# Mutations in an antibody Fv directed at an HTH cro/C1-type domain-containing protein

The target was an HTH cro/C1-type domain-containing protein from Oscillospiraceae.

Target sequence: MKKEIRIPAYKRIWCKIRYYQQLNDITNETLAKYLNISVRTLSTYDKDAKNLTLGSIDGFLYNTGLSLEQLNTL

Starting Fv, numbered sequentially along each chain: VH: EVQLVESGGGLVQPGGSLRLSCVASGFTFSSSNMNWVRQAPGKGLEWLSYIDSSGSSTYYADSVKGRFTISRDNAKNSMYLQMNSLRAEDTAVYYCVRRPLILLPPVPPSLSQSWGQGTLVTVSS VL: DIVMTQSPLSLPVTPGEPASISCRSSQSLTSVDINFLDWYLQKPGQSPQLLIYLASKRFSGVPDRFSGSGSGTDFTLKISRVEAEDVGVYYCMQAWDPRTFGQGTRLEIK

A model of the two together, with the target as the first chain:
Amino acid sequence: MKKEIRIPAYKRIWCKIRYYQQLNDITNETLAKYLNISVRTLSTYDKDAKNLTLGSIDGFLYNTGLSLEQLNTL
Amino acid sequence: EVQLVESGGGLVQPGGSLRLSCVASGFTFSSSNMNWVRQAPGKGLEWLSYIDSSGSSTYYADSVKGRFTISRDNAKNSMYLQMNSLRAEDTAVYYCVRRPLILLPPVPPSLSQSWGQGTLVTVSS
Amino acid sequence: DIVMTQSPLSLPVTPGEPASISCRSSQSLTSVDINFLDWYLQKPGQSPQLLIYLASKRFSGVPDRFSGSGSGTDFTLKISRVEAEDVGVYYCMQAWDPRTFGQGTRLEIK
């Protein structure tokens, strides 16, 4: 077993969302709208994205036009 | 090739209004988030406003909030900046800006000019 | 607004020598190891062009003598060997909340 813990799936997806955001000129306020969460919740997810829901992810995919597969391969 | 062409600049008196236009071609305008940036003569760059691809999210720098309004018409591949209550300090070259879309595979990035040539606004009594 | 402070504001450089430009933000630009920081170059008489995104990634077509580094509040652009075509004004820009440019660093050949 590795000494390093694995990266949880919700943290990996959150990192990919933030990566896409930076590359595509999406403001924090716009990202929050896409995810249907508050801007303050973005800061919460930066520390721990455990409560990132599939509903929020679907909102992001809908508004960006990405498929889940595209997001996951970023 | 990506092109962004600003127009509508000119000489205006303080307190006046101008409407700037930016016409886009060479990319999917309706999928792009857009910005206005200005540069006063001999000065640095100042971000002014942002509009997302749908037009539903808009944001403004404090220096122009309440006086300037960003909008877009995706059917015309166009973005606009309505500038009201103009002041001498608004004298600048105004650029429309698309930050390059940089997506890793499977979607290739669009590699082309991301800033227009600018349009000059002069506010002088 | 997030304040972006560049140093130096004027940078005369001998051709072939390295150059380094610092950019400091009033608050962290880093989220989950993503740096919301770009570098732009405005050559004389031209519109600005993107050089570096994500603090360290070269944009397409940018020579490898340009490199970016840093995280949090402190970022650096380096040119390993300055060429005559590198003259212009370099700007950092934060893309965190909402958008702010640094004051610019004028690079000149001396």
């Amino acid at each position: 077993m590795k000494k390093e813990i694995r990266i949880p799936a919700y943290k990996r997806i959150w990192c990919k969302i933030r990566y896409y955001q930076q590359l595509n000129d999406i403001t924090n306020e716009t990202l929050a709208k896409y995810l249907n969460i508050s801007v303050r919740t973005l800061s919460t997810y930066d520390k721990d994205a455990k409560n990132l829901t599939l509903g929020s992810i679907d909102g992001f995919l809908y508004n960006t036009g990405l498929s889940l597969e595209q997001l996951n391969t970023l | 090739e990506v092109q962004l062409v600003e127009s509508g600049g000119g000489l205006v008196q303080p307190g006046g209004s101008l409407r700037l236009s930016c016409v886009a071609s060479g990319f999917t305008f309706s999928s792009s988030n857009m910005n206005w940036v200005r540069q006063a003569p001999g000065k640095g760059l100042e971000w002014l406003s942002y509009i997302d691809s749908s037009g539903s999210s808009t944001y403004y720098a404090d220096s122009v909030k309440g006086r300037f309004t960003i909008s877009r018409d995706n059917a015309k591949n166009s973005m606009y900046l309505q500038m009201n209550s103009l002041r001498a300090e608004d004298t600048a070259v105004y650029y429309c800006v698309r930050r390059p879309l940089i997506l890793l595979p499977p979607v290739p990035p669009s590699l082309s000019q991301s800033w227009g040539q600018g349009t000059l606004v002069t506010v002088s009594s | 607004d997030i304040v972006m402070t560049q140093s130096p504001l004027s940078l005369p450089v001998t051709p072939g020598e390295p150059a380094s430009i610092s950019c400091r933000s009033s608050q962290s630009l880093t989220s989950v190891d993503i740096n919301f920081l770009d570098w732009y170059l405005q050559k004389p008489g031209q519109s600005p062009q993107l050089l570096i995104y994500l603090a360290s990634k070269r944009f397409s077509g940018v020579p490898d003598r340009f490199s970016g580094s840093g995280s949090g509040t402190d970022f650096t652009l380096k040119i390993s060997r300055v060429e005559a075509e590198d003259v212009g004004v370099y700007y950092c820009m934060q893309a965190w909340d909402p958008r702010t440019f640094g004051q610019g660093t004028r690079l000149e050949i001396k």

All structures and outcomes were predicted computationally rather than measured, and real binding may differ.

Variant 1. Heavy-chain N was changed to H at position 35 in CDR-H1, where the asparagine hydrogen-bonded to target D25. In summary, the mutation was a predicted setback and was discarded. Histidine kept the bond and packed against D25, but heavy-chain Y50 lost its contacts with that residue, and heavy-chain D52 lost its bond to target Y34. The larger ring may have displaced its neighbours.

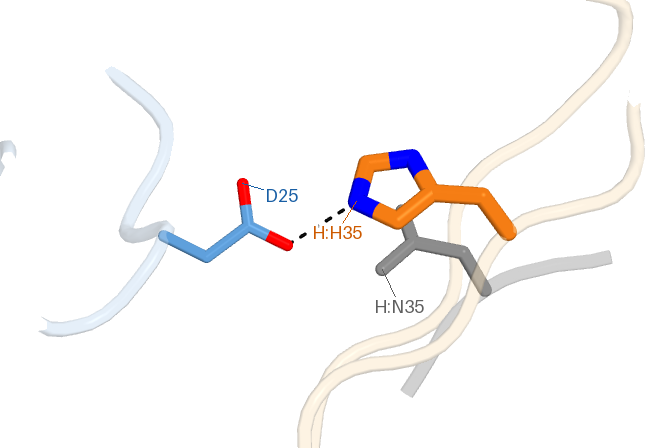
Heavy-chain N to H at position 35 beside target D25, with the old side chain gray, the new one orange and the target blue. These views use one predicted model apiece and draw its polar contacts as dashes; a bond that most other predictions lack is treated as absent in the text.

Variant 2. Heavy-chain P was changed to N at position 100 in CDR-H3, where the proline only grazed target L23. The predicted interaction benefited greatly, and this variant became the baseline. Asparagine itself made little contact, but adjacent heavy-chain L101 gained packing against target L23 and a backbone hydrogen bond to target N24. Removing proline's backbone constraint probably let the loop settle against the target.

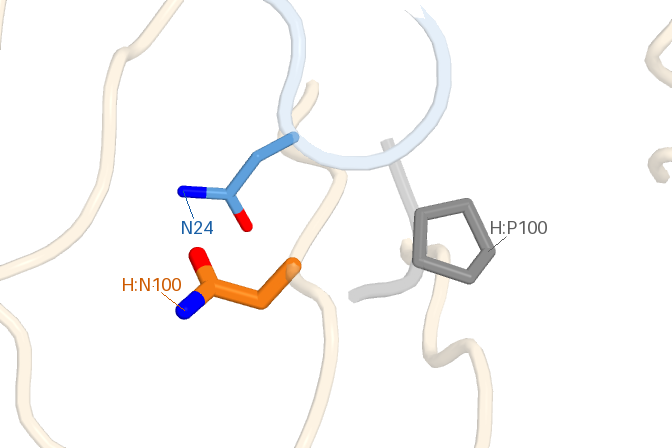
Heavy-chain P to N at position 100, with target N24.

Variant 3. Heavy-chain D was changed to W at position 52 in CDR-H2, where the aspartate lay against target T30 and hydrogen-bonded to target Y34. Versus the baseline, the variant was predicted to bind far worse and was dropped. Tryptophan met target I26 instead, the pose shifted, and heavy-chain N33 and N35 lost their bonds to the target's N24–D25 segment. The indole was probably too bulky here.

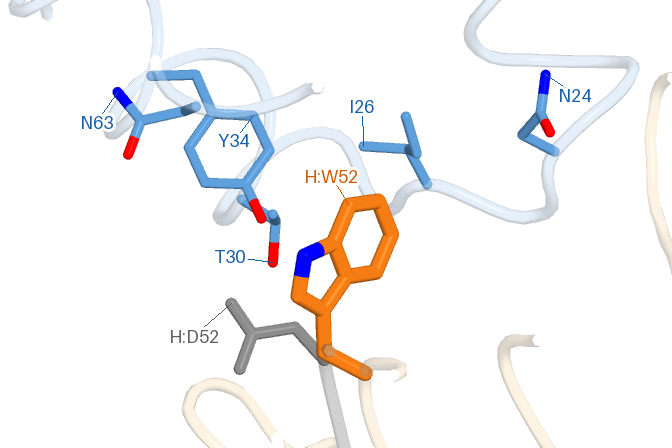
Heavy-chain D to W at position 52, with target I26, T30 and Y34.

Variant 4. Light-chain D was changed to H at position 38 in CDR-L1, where the aspartate hydrogen-bonded to target Q22. The prediction amounted to a large setback, and the baseline stood. Histidine still bonded to Q22, but heavy-chain R99 lost its bond to that side chain, and new contacts elsewhere did not compensate. The arrangement of partners around Q22 seemed to matter more than any single bond.

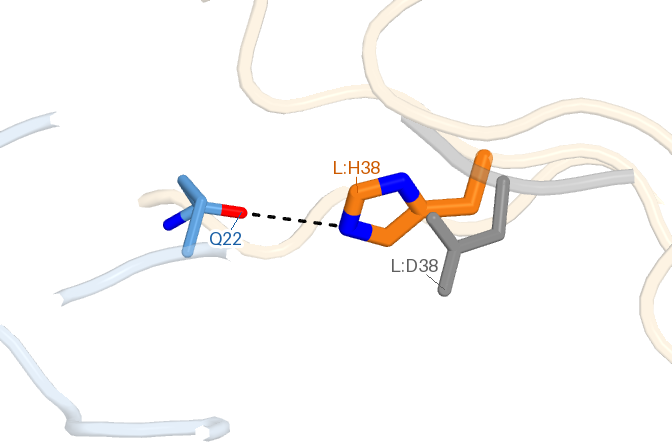
Light-chain D to H at position 38, with target Q22.

Variant 5. Heavy-chain R to M at position 99 and L to S at position 103 were combined with light-chain S to D at position 31. The arginine had hydrogen-bonded to target Q22 and the Q22 and L23 backbone, the leucine had brushed target L66, Q70 and L74, and the serine had bonded to target R18 and D46. The predicted interaction suffered greatly, and no mutation was kept. No reliable pose emerged, so contacts could not reveal which change was responsible.

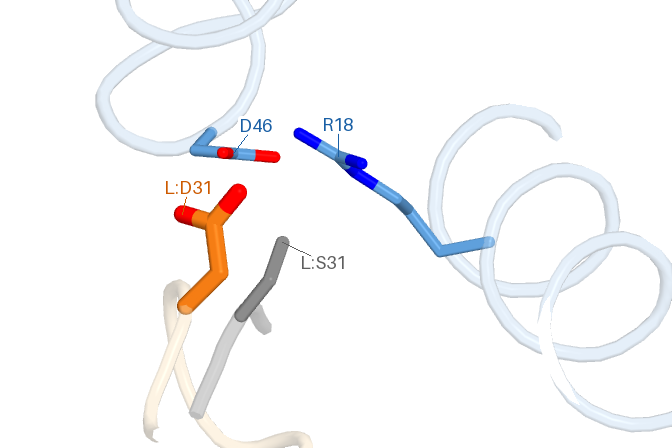
Light-chain S to D at position 31, overlaid beside target R18 and D46.

Variant 6. Heavy-chain N to P at position 100 and V to E at position 107 accompanied light-chain P to D at position 98. The asparagine had lightly touched target L23 and N24, while the other two had no consistent contact. Versus the baseline, predicted binding was far worse, and the variant was discarded. No new residue engaged the target steadily, and heavy-chain L101 lost its backbone bond to target N24. Restoring proline plausibly undid the gain of variant 2, although the added acids may have contributed.

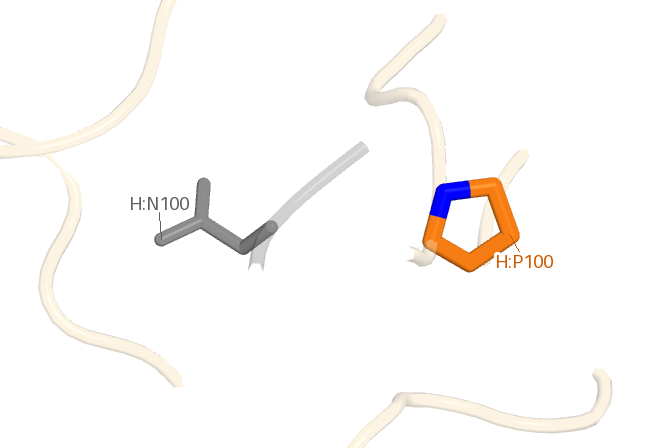
Heavy-chain N to P at position 100, with no target residue near enough to draw.

Variant 7. The heavy chain received D to Y at position 52, Y to I at position 59 and L to M at position 111. The aspartate had contacted target T30 and Y34, the tyrosine target E29, and the leucine target L23. Overall, this was a large predicted setback and was not retained. The complex could not be modelled with confidence. An aromatic ring at position 52 was a plausible cause, given variant 3, but was not isolated here.

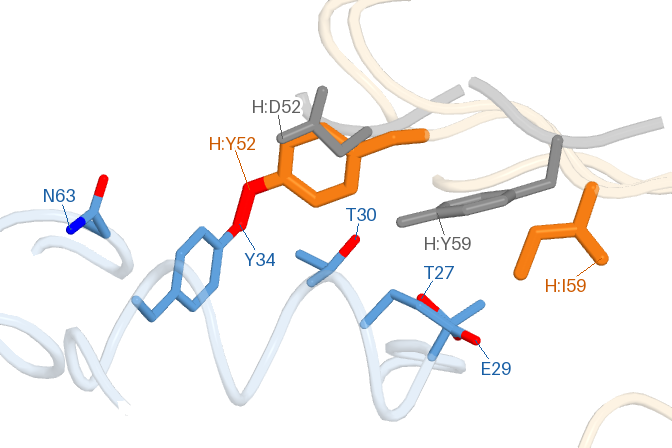
Heavy-chain D to Y at position 52 and Y to I at position 59, with target T27, E29, T30 and Y34.

Variant 8. Light-chain I was changed to E at position 34 in CDR-L1, where the isoleucine rested against target R18, Y19 and Q22. The modelled interaction suffered severely, so isoleucine stayed. Glutamate only skimmed target C15, and several heavy-chain contacts rearranged. Despite the positive charge of R18, this site apparently favoured nonpolar packing over an acid.

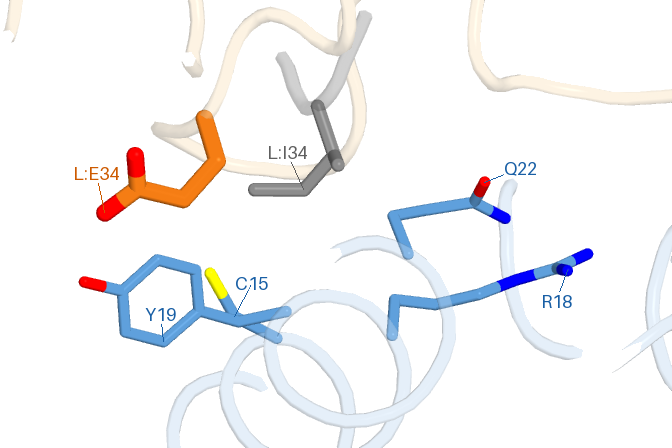
Light-chain I to E at position 34, with target C15, R18, Y19 and Q22.

Variant 9. Light-chain D was changed to G at position 38, removing the side chain that bonded to target Q22. Against the baseline, the variant was expected to bind far worse and was set aside. It gave no dependable pose. Together with variant 4, this suggested a specific need for aspartate's size and charge.

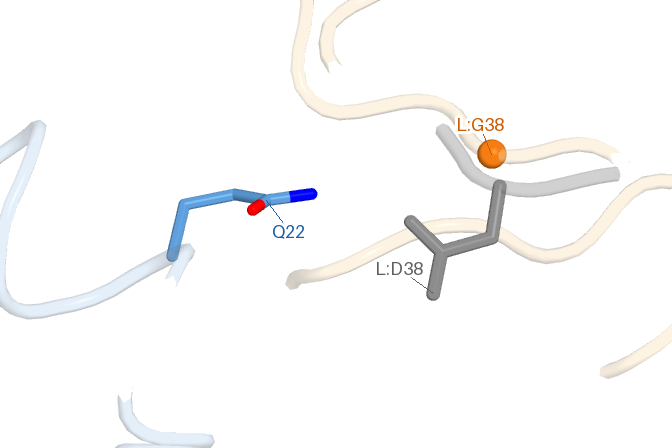
Light-chain D to G at position 38, overlaid beside target Q22.

Variant 10. Heavy-chain S to W at position 53 and R to S at position 99 joined light-chain V to H at position 32. The serine had grazed target Y34, the arginine had bonded to target Q22 and L23, and the valine had packed against target C15, R18 and D46. The computed result was a major setback, leaving the baseline unchanged. Placement of the Fv was uncertain. Lost hydrogen bonds or crowding by either new ring could have been responsible.

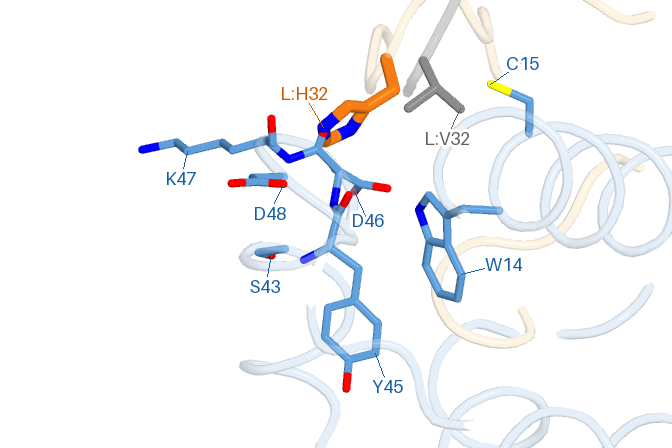
Light-chain V to H at position 32, overlaid beside target W14, C15 and D46.

Variant 11. Light-chain S was changed to A at position 31 in CDR-L1, where the serine hydrogen-bonded to target R18 and D46 and packed against R18. The predicted interaction benefited, and the variant became the baseline. Alanine kept the packing but neither bond, so the contacts did not explain the gain. Possibly those bonds had not repaid the cost of stripping water from the hydroxyl.

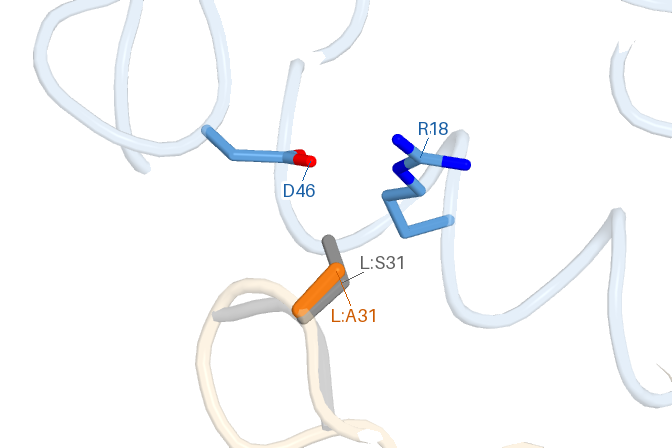
Light-chain S to A at position 31, with target R18 and D46.

Variant 12. Heavy-chain Y was changed to R at position 50 in CDR-H2, where the tyrosine bonded to the backbone of target D25 and lay against target T27. Versus the baseline, modelled binding was far worse, and tyrosine was retained. Arginine touched D25 without forming a salt bridge, while heavy-chain D52, S56 and S57 lost contacts with target Y34, K33 and T30, respectively. The tyrosine probably helped seat this whole loop.

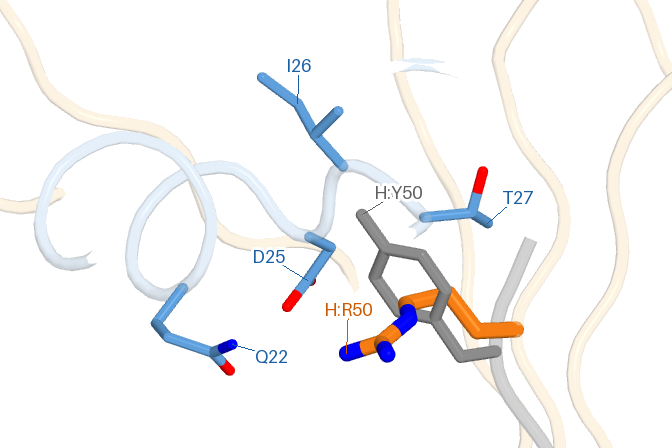
Heavy-chain Y to R at position 50, with target Q22, D25, I26 and T27.

Variant 13. Light-chain L was changed to H at position 37 in CDR-L1, where the leucine scarcely reached target Q22. In summary, the change was predicted to be about neutral and was not carried forward. Histidine was equally peripheral, which probably explained the tolerance, and gains and losses among heavy-chain contacts appeared to cancel.

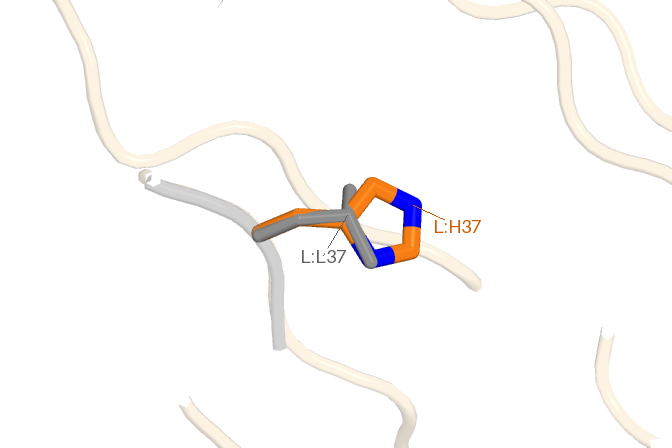
Light-chain L to H at position 37, with no target residue near enough to draw.

Variant 14. Heavy-chain R was changed to P at position 99 in CDR-H3, where the arginine bonded to target Q22 and L23 and packed against target D25. The computed interaction suffered greatly, and the mutation was dropped. No trustworthy pose was obtained. Proline cannot donate hydrogen bonds, so it presumably broke these links, and it may also have distorted the loop.

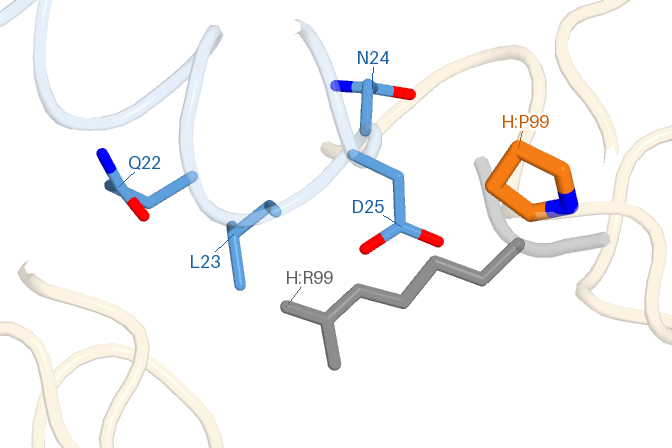
Heavy-chain R to P at position 99, with target Q22, L23, N24 and D25.

Variant 15. The heavy chain received Y to L at position 59, R to K at position 99 and L to F at position 104. The tyrosine had packed against target T27 and E29, the arginine had engaged target Q22, L23 and D25, and the leucine had no stable contact. Versus the baseline, the variant was predicted to bind better, and all three mutations were kept. Heavy-chain L59 preserved the packing, K99 still bonded to the side chain and backbone of target Q22, and F104 reached target L66 and Q70. The added aromatic contact may have helped, but no mutation could be credited individually.

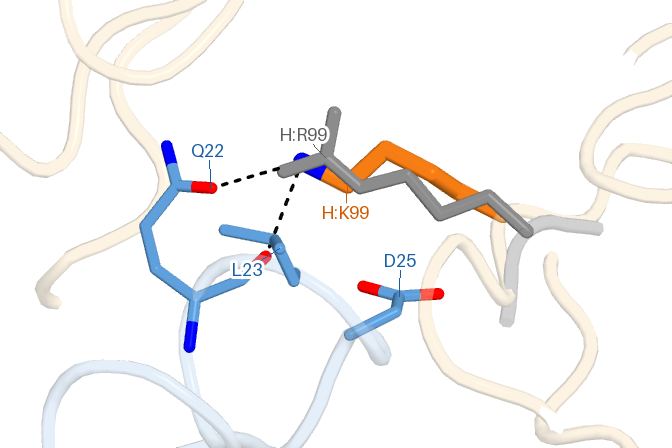
Heavy-chain R to K at position 99, with target Q22, L23 and D25.

Variant 15 was the best design overall, with predicted binding far better than that of the starting Fv. It carried its own three mutations, heavy-chain P to N at position 100 and light-chain S to A at position 31.

Final Fv: VH: EVQLVESGGGLVQPGGSLRLSCVASGFTFSSSNMNWVRQAPGKGLEWLSYIDSSGSSTLYADSVKGRFTISRDNAKNSMYLQMNSLRAEDTAVYYCVRKNLILFPPVPPSLSQSWGQGTLVTVSS VL: DIVMTQSPLSLPVTPGEPASISCRSSQSLTAVDINFLDWYLQKPGQSPQLLIYLASKRFSGVPDRFSGSGSGTDFTLKISRVEAEDVGVYYCMQAWDPRTFGQGTRLEIK

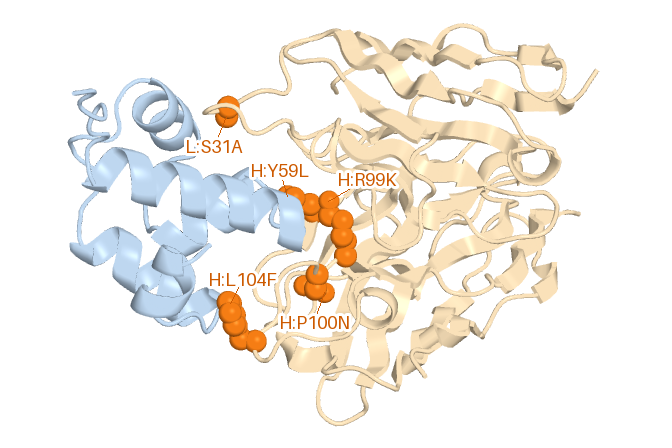
The final complex, with the target pale blue, the Fv pale orange and side chains differing from the start as orange spheres.

The predictions favoured a polar network centred on target Q22 and D25. Q22 was best served by light-chain D38 and a long, positively charged donor, lysine or arginine, at heavy-chain position 99. D25 was held by heavy-chain N33, N35 and Y50 and a salt bridge from light-chain R99, while the compact heavy-chain D52 bonded to target Y34.

Around this network, the predictions favoured nonpolar packing: light-chain A31, V32 and I34 against target R18, and heavy-chain L101 and I102 against target L23, apparently helped by asparagine at heavy-chain position 100. Heavy-chain L59 and F104 were supported only in combination with K99. The predictions argued against proline at heavy-chain positions 99 and 100, bulky aromatics at 52, histidine at 35 and arginine at 50, and against glutamate at light-chain position 34 or loss of light-chain D38.